Student: The target is an ABC transporter from Actinomycetes: MPLELVFDRVGFAYGGTRERVIYRDVACRLAAGRLYAVMGPSGSGKTTLFRLITGELEPDTGTIELAGTGGARRVSQVYQDYRLVPYLSAVENVKLAQEFASAGGGVGTFPDAAALLGRLGLAGQADAAVSSLSGGEQQRVAIARALATAPQVLLADEPTGAVDEQATREIARRFAELAHDDGLLVLVATHDPVVAGYADVVLRIHDHDLVAEPSTAGAMTGGAQR

The starting minibinder is: MRRRRRREEALALLEALFELAFDVARRQNPDYTEEDYEAIREFARELRFSPDIDNEEEMAEEVKRKARKFVERVREYARRRRR

A model of the two together, with the target as the first chain:
Amino acid sequence: MPLELVFDRVGFAYGGTRERVIYRDVACRLAAGRLYAVMGPSGSGKTTLFRLITGELEPDTGTIELAGTGGARRVSQVYQDYRLVPYLSAVENVKLAQEFASAGGGVGTFPDAAALLGRLGLAGQADAAVSSLSGGEQQRVAIARALATAPQVLLADEPTGAVDEQATREIARRFAELAHDDGLLVLVATHDPVVAGYADVVLRIHDHDLVAEPSTAGAMTGGAQR
Amino acid sequence: MRRRRRREEALALLEALFELAFDVARRQNPDYTEEDYEAIREFARELRFSPDIDNEEEMAEEVKRKARKFVERVREYARRRRR
Repeated sequence: MPLELVFDRVGFAYGGTRERVIYRDVACRLAAGRLYAVMGPSGSGKTTLFRLITGELEPDTGTIELAGTGGARRVSQVYQDYRLVPYLSAVENVKLAQEFASAGGGVGTFPDAAALLGRLGLAGQADAAVSSLSGGEQQRVAIARALATAPQVLLADEPTGAVDEQATREIARRFAELAHDDGLLVLVATHDPVVAGYADVVLRIHDHDLVAEPSTAGAMTGGAQR
Repeated sequence: MRRRRRREEALALLEALFELAFDVARRQNPDYTEEDYEAIREFARELRFSPDIDNEEEMAEEVKRKARKFVERVREYARRRRR
């Protein structure tokens, strides 16, 4: 059975009861192997959604579960500011994530860090300090690090906000490939229609809900629409 | 190089280590609470870098040593939490 990220009537507000409602009664199922573009105006809840998926925030009502895994939830995030450890090389940044996963009690086979960097076009820069890399190269190191512990769900928050249009297309294409070829569930928070053009499904944050766009990016099944 | 620049670099390192530990906590233990995150955040604050390091190579080695120490603190915390 394919993995699904399931929102079961999720509600969330900042500031205790009712002061700033972000989500109200959200119900949807997001399938692995697809790229989702999450779109909405600034402050509409894109970052809040990711915080709920990672468990940094707890929903006030409802549940968020990754079905089809027996309850395990392996989520990685690529941040807009990359959050790479300075003074370490690209490969050292990637391996450090694997060390933390092992330290937290994680068990499993992790992909080879240099091979991950090679898949992202960085074979020649694996030993380079990340501070010497371009912004686009640093982002690809951040993607490799997020993949280093074999996640099921990959989140990217405005990953193209600081790059030109050609770099935007390449990054969006790469996220689509991760979804389609590696079977990941990929969510990209973006305001850029170029990025949305690579998505299988566009999810708009509208009226405190997630609404799938009809027909142009494929249909959502299982109730994201209300 | 100015002492302010060294302090800014040390703070950026602490932030990067904290965010990496946060990702690990989420991946391994989705039931971790805000108290768990504060404990991990405190481990990052305990890392200190000598203001006397002016050499890129020495800084890189110190960063590796501190990262390894931080990993061990997270590992110890995770073991106790499972008891």

Tutor: Every structure and binding outcome here is a computed prediction, not a measurement.

Student: Binder Ala16 rests against target Val85, and binder Ala60 grazes target Tyr87. Were the binder to carry A16H and A60L, how would it fare?

Tutor: Likely far worse than the start, which stays. The variant has no reliable placement on the target. Histidine may be too bulky beside Val85, but either change could be responsible.

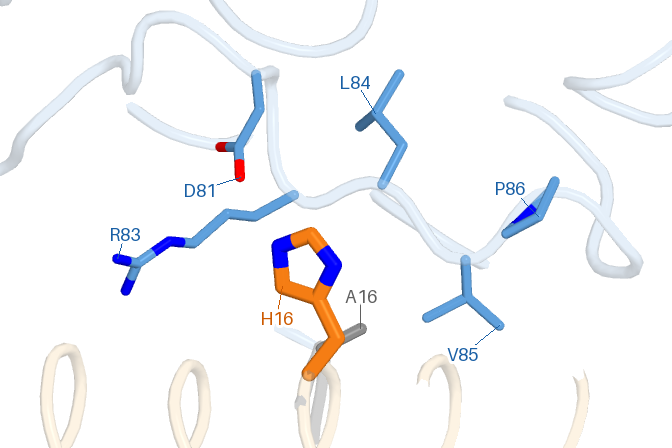
A16H near target Arg83, Val85 and Pro86, with the old side chain gray, the new one orange and target residues blue. In every panel, a dashed line is a polar contact in that particular model; a bond that most other predictions lack is treated as absent in the text.

Student: Binder Phe70 and Val74 both press against target Phe100. Are F70Y and V74I tolerated without loss of affinity?

Tutor: No, predicted affinity drops, and the binding arrangement is too uncertain to read. The extra hydroxyl, the extra carbon or both may disturb a close nonpolar fit around Phe100.

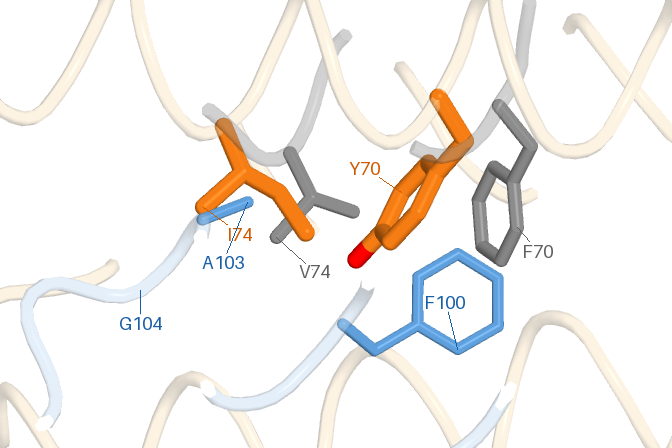
F70Y and V74I beside target Phe100, Ala103 and Gly104.

Student: Binder Met1 has no lasting contact, while Lys64 touches target Leu88 and forms a salt bridge with Glu92. Up, down or flat: binding after M1S and K64R?

Tutor: Up, by prediction, so both carry forward. Arg64 keeps the salt bridge and lies against Glu92 instead of Leu88. Its broader charged group may suit that glutamate, though its effect cannot be separated from that of Ser1, which stays off the interface.

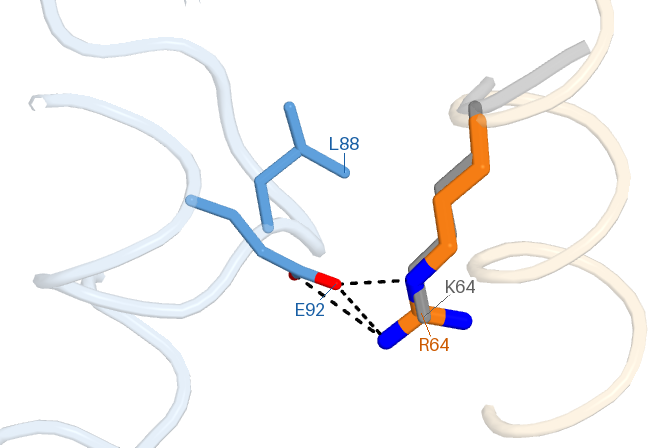
K64R beside target Leu88 and Glu92.

Student: Binder Ala60, in the third helix, now leans on target Tyr87. Can A60P out-bind the best design so far?

Tutor: No, it is expected to fall short. Proline still meets Tyr87, but binder Val24 loses target Ala101. Lacking a backbone amide hydrogen, proline probably distorts the helix.

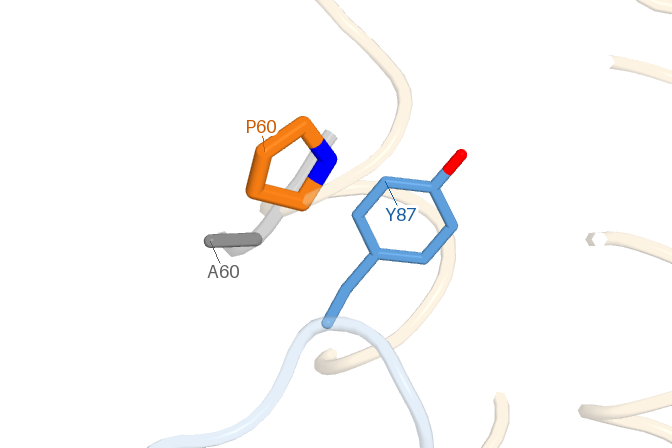
A60P beside target Tyr87.

Student: Binder Ala16 contacts target Val85, and binder Arg75 contacts target Ala103. How do A16K and R75V alter the interaction?

Tutor: The modelled interaction is greatly diminished. The new valine still reaches Ala103, but Lys16 finds no stable partner, and binder Ala78 loses target Gly104. Position 16 may need a small residue, although neither larger replacement comes alone.

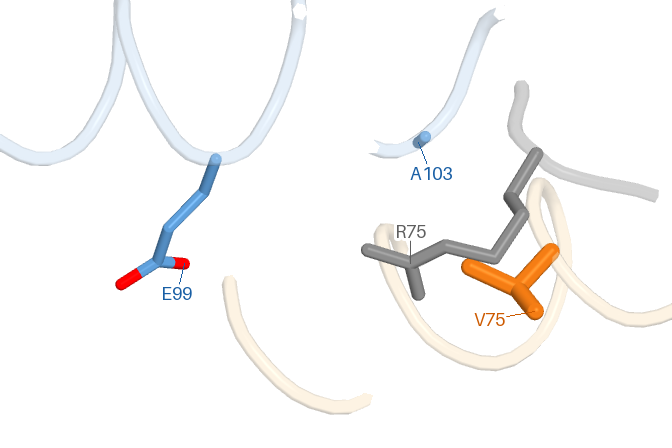
R75V beside target Glu99 and Ala103.

Student: Binder Leu13, in the first helix, sits against target Val85 and Pro86. How would the binder fare with L13I?

Tutor: Likely better, and the change is kept. Ile13 touches target Pro86 and Tyr87, while binder Ala67 gains target Leu96. Branching nearer the backbone may fit this target loop better and let the third helix settle.

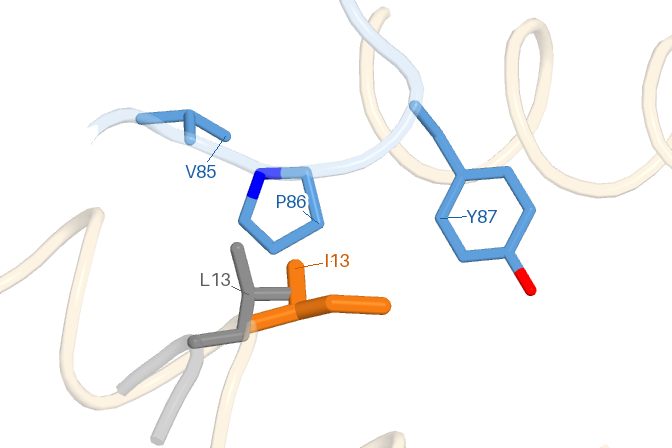
L13I beside target Val85, Pro86 and Tyr87.

Student: Binder Met59 also lies against target Tyr87. Is M59F tolerated without loss of affinity?

Tutor: No, computed affinity falls. Phe59 keeps the contact and binder Arg6 gains a hydrogen bond to Tyr87, but binder Ile13 and Glu56 lose that ring, and binder Ala67 loses target Leu96. Rigid phenylalanine may displace neighbors that flexible methionine accommodates.

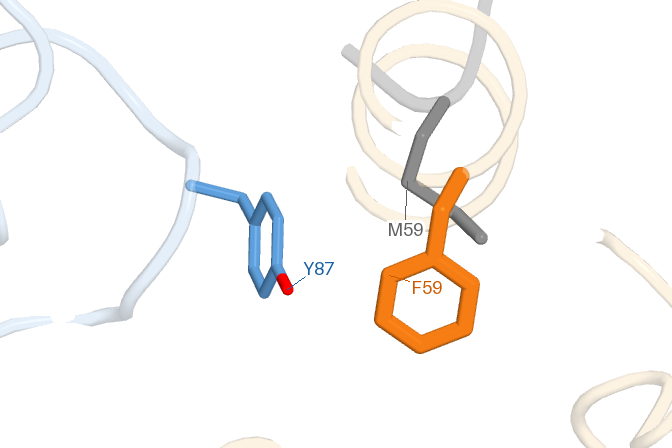
M59F beside target Tyr87.

Student: Binder Ala25, in the first helix, has no consistent target contact. Is binding up, down or flat after A25L?

Tutor: Predicted to go up, so Leu25 stays. It only brushes target Phe100 and Gly104. Leucine may extend the nonpolar surface or support the binder's fold, but such light contacts do not explain the gain.

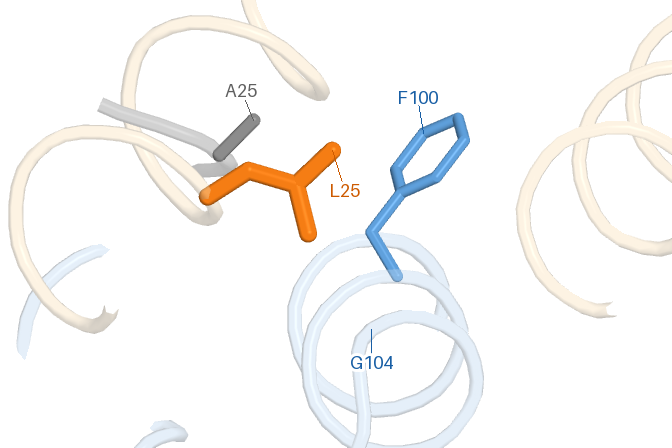
A25L near target Phe100 and Gly104.

Student: Binder Glu56 touches target Tyr87, and binder Arg64 pairs with target Glu92. Can a variant with E56V and R64L out-bind the best design so far?

Tutor: No, it is predicted to fall far short. Val56 still touches Tyr87, while Leu64 trades the salt bridge for target Leu88. Binder Glu9 loses its hydrogen bond to Tyr87, and binder Leu20 loses target Leu96. Binder Ile13, Leu17 and Asp23 gain target Val85, Phe100 and Arg83, respectively, suggesting that the two changes shift the interface into a poorer fit.

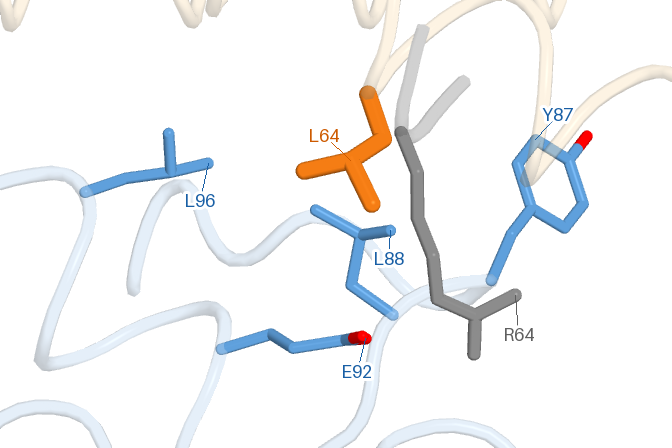
R64L among target Tyr87, Leu88, Glu92 and Leu96.

Student: Binder Glu19 skims target Arg83. Binder Arg27 touches target Thr54, Val75, Ser76 and Gln77, with hydrogen bonds to Gln77 and Tyr79. What do E19Q and R27S do to the interaction?

Tutor: The predicted interaction is enhanced, and both carry forward. Gln19 settles against Arg83, and Ser27 hydrogen-bonds to the Val75 backbone. A short polar residue may seat more easily against that target strand, but either change could supply the gain.

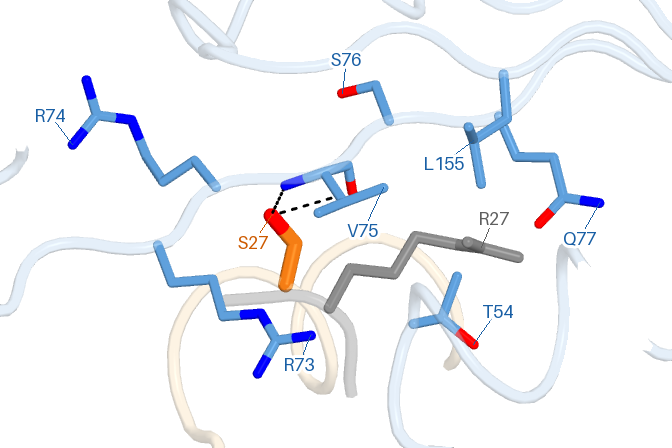
R27S near target Thr54, Val75, Ser76 and Gln77.

Student: Binder Val63 nestles against target Tyr87 and Leu88, and binder Arg75 against target Ala103. How would a binder carrying V63R and R75I fare?

Tutor: Likely far worse. Ile75 keeps Ala103, and Arg63 hydrogen-bonds to Tyr87 but leaves Leu88. Despite some gains elsewhere, binder Glu9 loses its bond to Tyr87, and binder Ala16 loses target Val85. A long, charged residue probably suits this nonpolar spot poorly, though R75I may contribute.

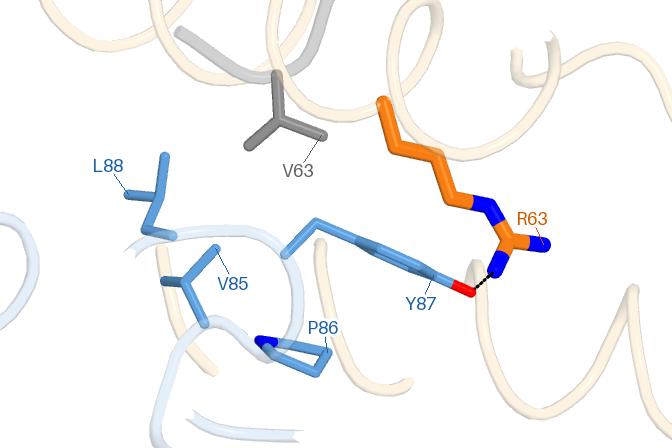
V63R beside target Val85, Pro86, Tyr87 and Leu88.

Student: Binder Arg64 bridges to target Glu92, and binder Arg82 just reaches target Gly104 and Gly105. Are R64A and R82Q tolerated?

Tutor: Yes, with predicted affinity about unchanged, though neither is adopted. Ala64 merely grazes target Leu88, and Gln82 has no lasting contact. The salt bridge appears dispensable, so its loss alone is unlikely to explain the drop with E56V and R64L.

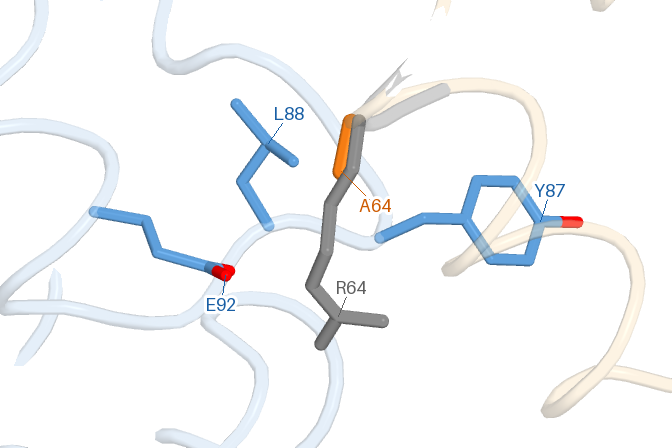
R64A near target Tyr87, Leu88 and Glu92.

Student: Binder Ala78 rests on target Gly104. Up, down or flat after A78T?

Tutor: Flat, in the prediction, so alanine stays. Thr78 keeps Gly104 and hydrogen-bonds to the backbone of target Ala103, while binder Asn29 and Arg82 bond to that of Gly104. At this edge, such bonds may simply replace bonds to water.

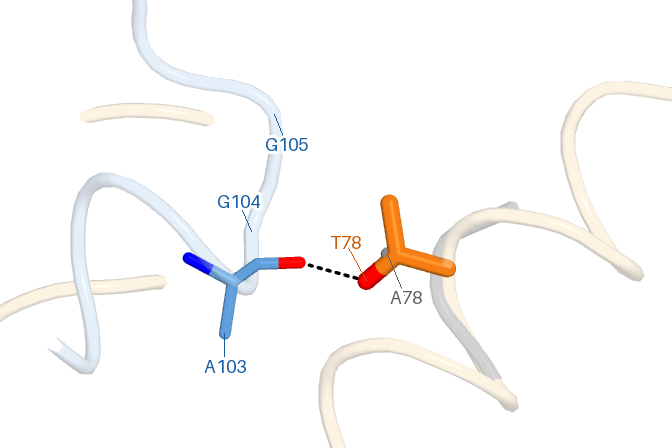
A78T beside target Ala103, Gly104 and Gly105.

Student: Binder Leu17 touches target Val85, and binder Val71 touches target Glu99 and Phe100. Can L17Y with V71I out-bind the best design so far?

Tutor: No, its computed binding is much weaker. Both positions keep their partners and Tyr17 adds target Leu96, but binder Arg26 loses its hydrogen bond to the backbone of target Gly55. Added bulk at either site may crowd the interface, though the contacts leave the size of the loss unexplained.

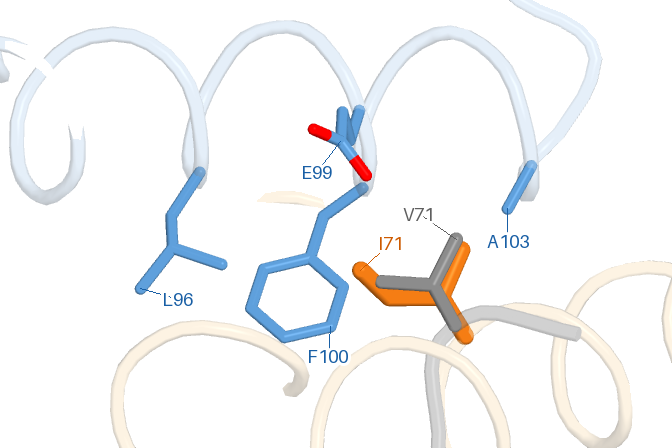
V71I beside target Leu96, Glu99, Phe100 and Ala103.

Student: Binder Gln19 lies against target Arg83. How does Q19R alter the interaction?

Tutor: It leaves the modelled interaction essentially unaltered, and glutamine stays. Arg19 brings a like charge close to Arg83, but water and side-chain flexibility may soften the repulsion.

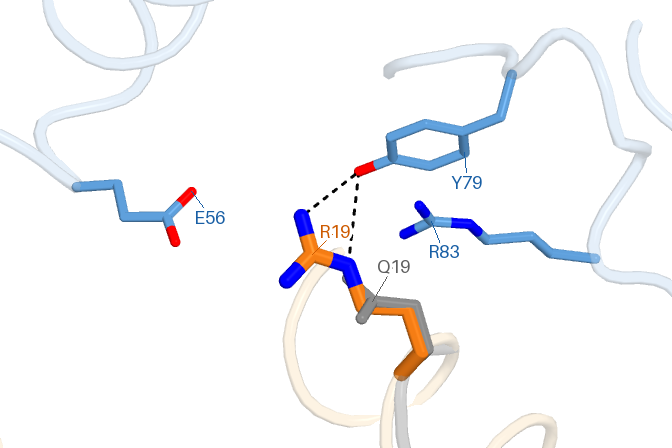
Q19R near target Glu56, Tyr79 and Arg83.

Student: Which design is best overall?

Tutor: The one carrying M1S, L13I, E19Q, A25L, R27S and K64R, predicted to bind far better than the start, with a confidently modelled interface: SRRRRRREEALAILEALFQLAFDVLRSQNPDYTEEDYEAIREFARELRFSPDIDNEEEMAEEVRRKARKFVERVREYARRRRR

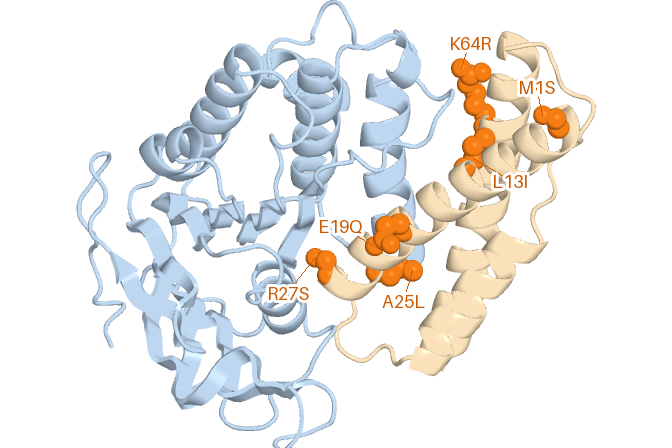
The final complex, with the target pale blue, the binder pale orange and side chains that differ from the start as orange spheres.

Student: What does this target want from a binder?

Tutor: The predictions favor a closely fitted nonpolar face on the binder's first and third helices. Binder Leu20, Ala21, Val24, Ala67, Phe70, Val71 and Val74 cover the target helix around Leu96 and Phe100, with Leu25 at the margin. Binder Ile13, Ala16, Leu17, Met59, Ala60 and Val63 hold the target loop from Val85 to Leu88, apparently preferring isoleucine at 13, a small residue at 16, a flexible one at 59 and a compact nonpolar one at 63.

Around that face, the favored design has polar residues: binder Glu9 and Asp23 hydrogen-bond to target Tyr87 and Tyr79, and binder Arg26 and Ser27 to the target backbone. Charge at binder positions 19 and 64 seems less important, as do extra hydrogen bonds near 78. The predictions disfavor proline at 60 and phenylalanine at 59. Less certainly, because those changes come in pairs, they disfavor charge at 63, valine at 56 with leucine at 64, and added bulk at 16, 17, 70, 71 or 74.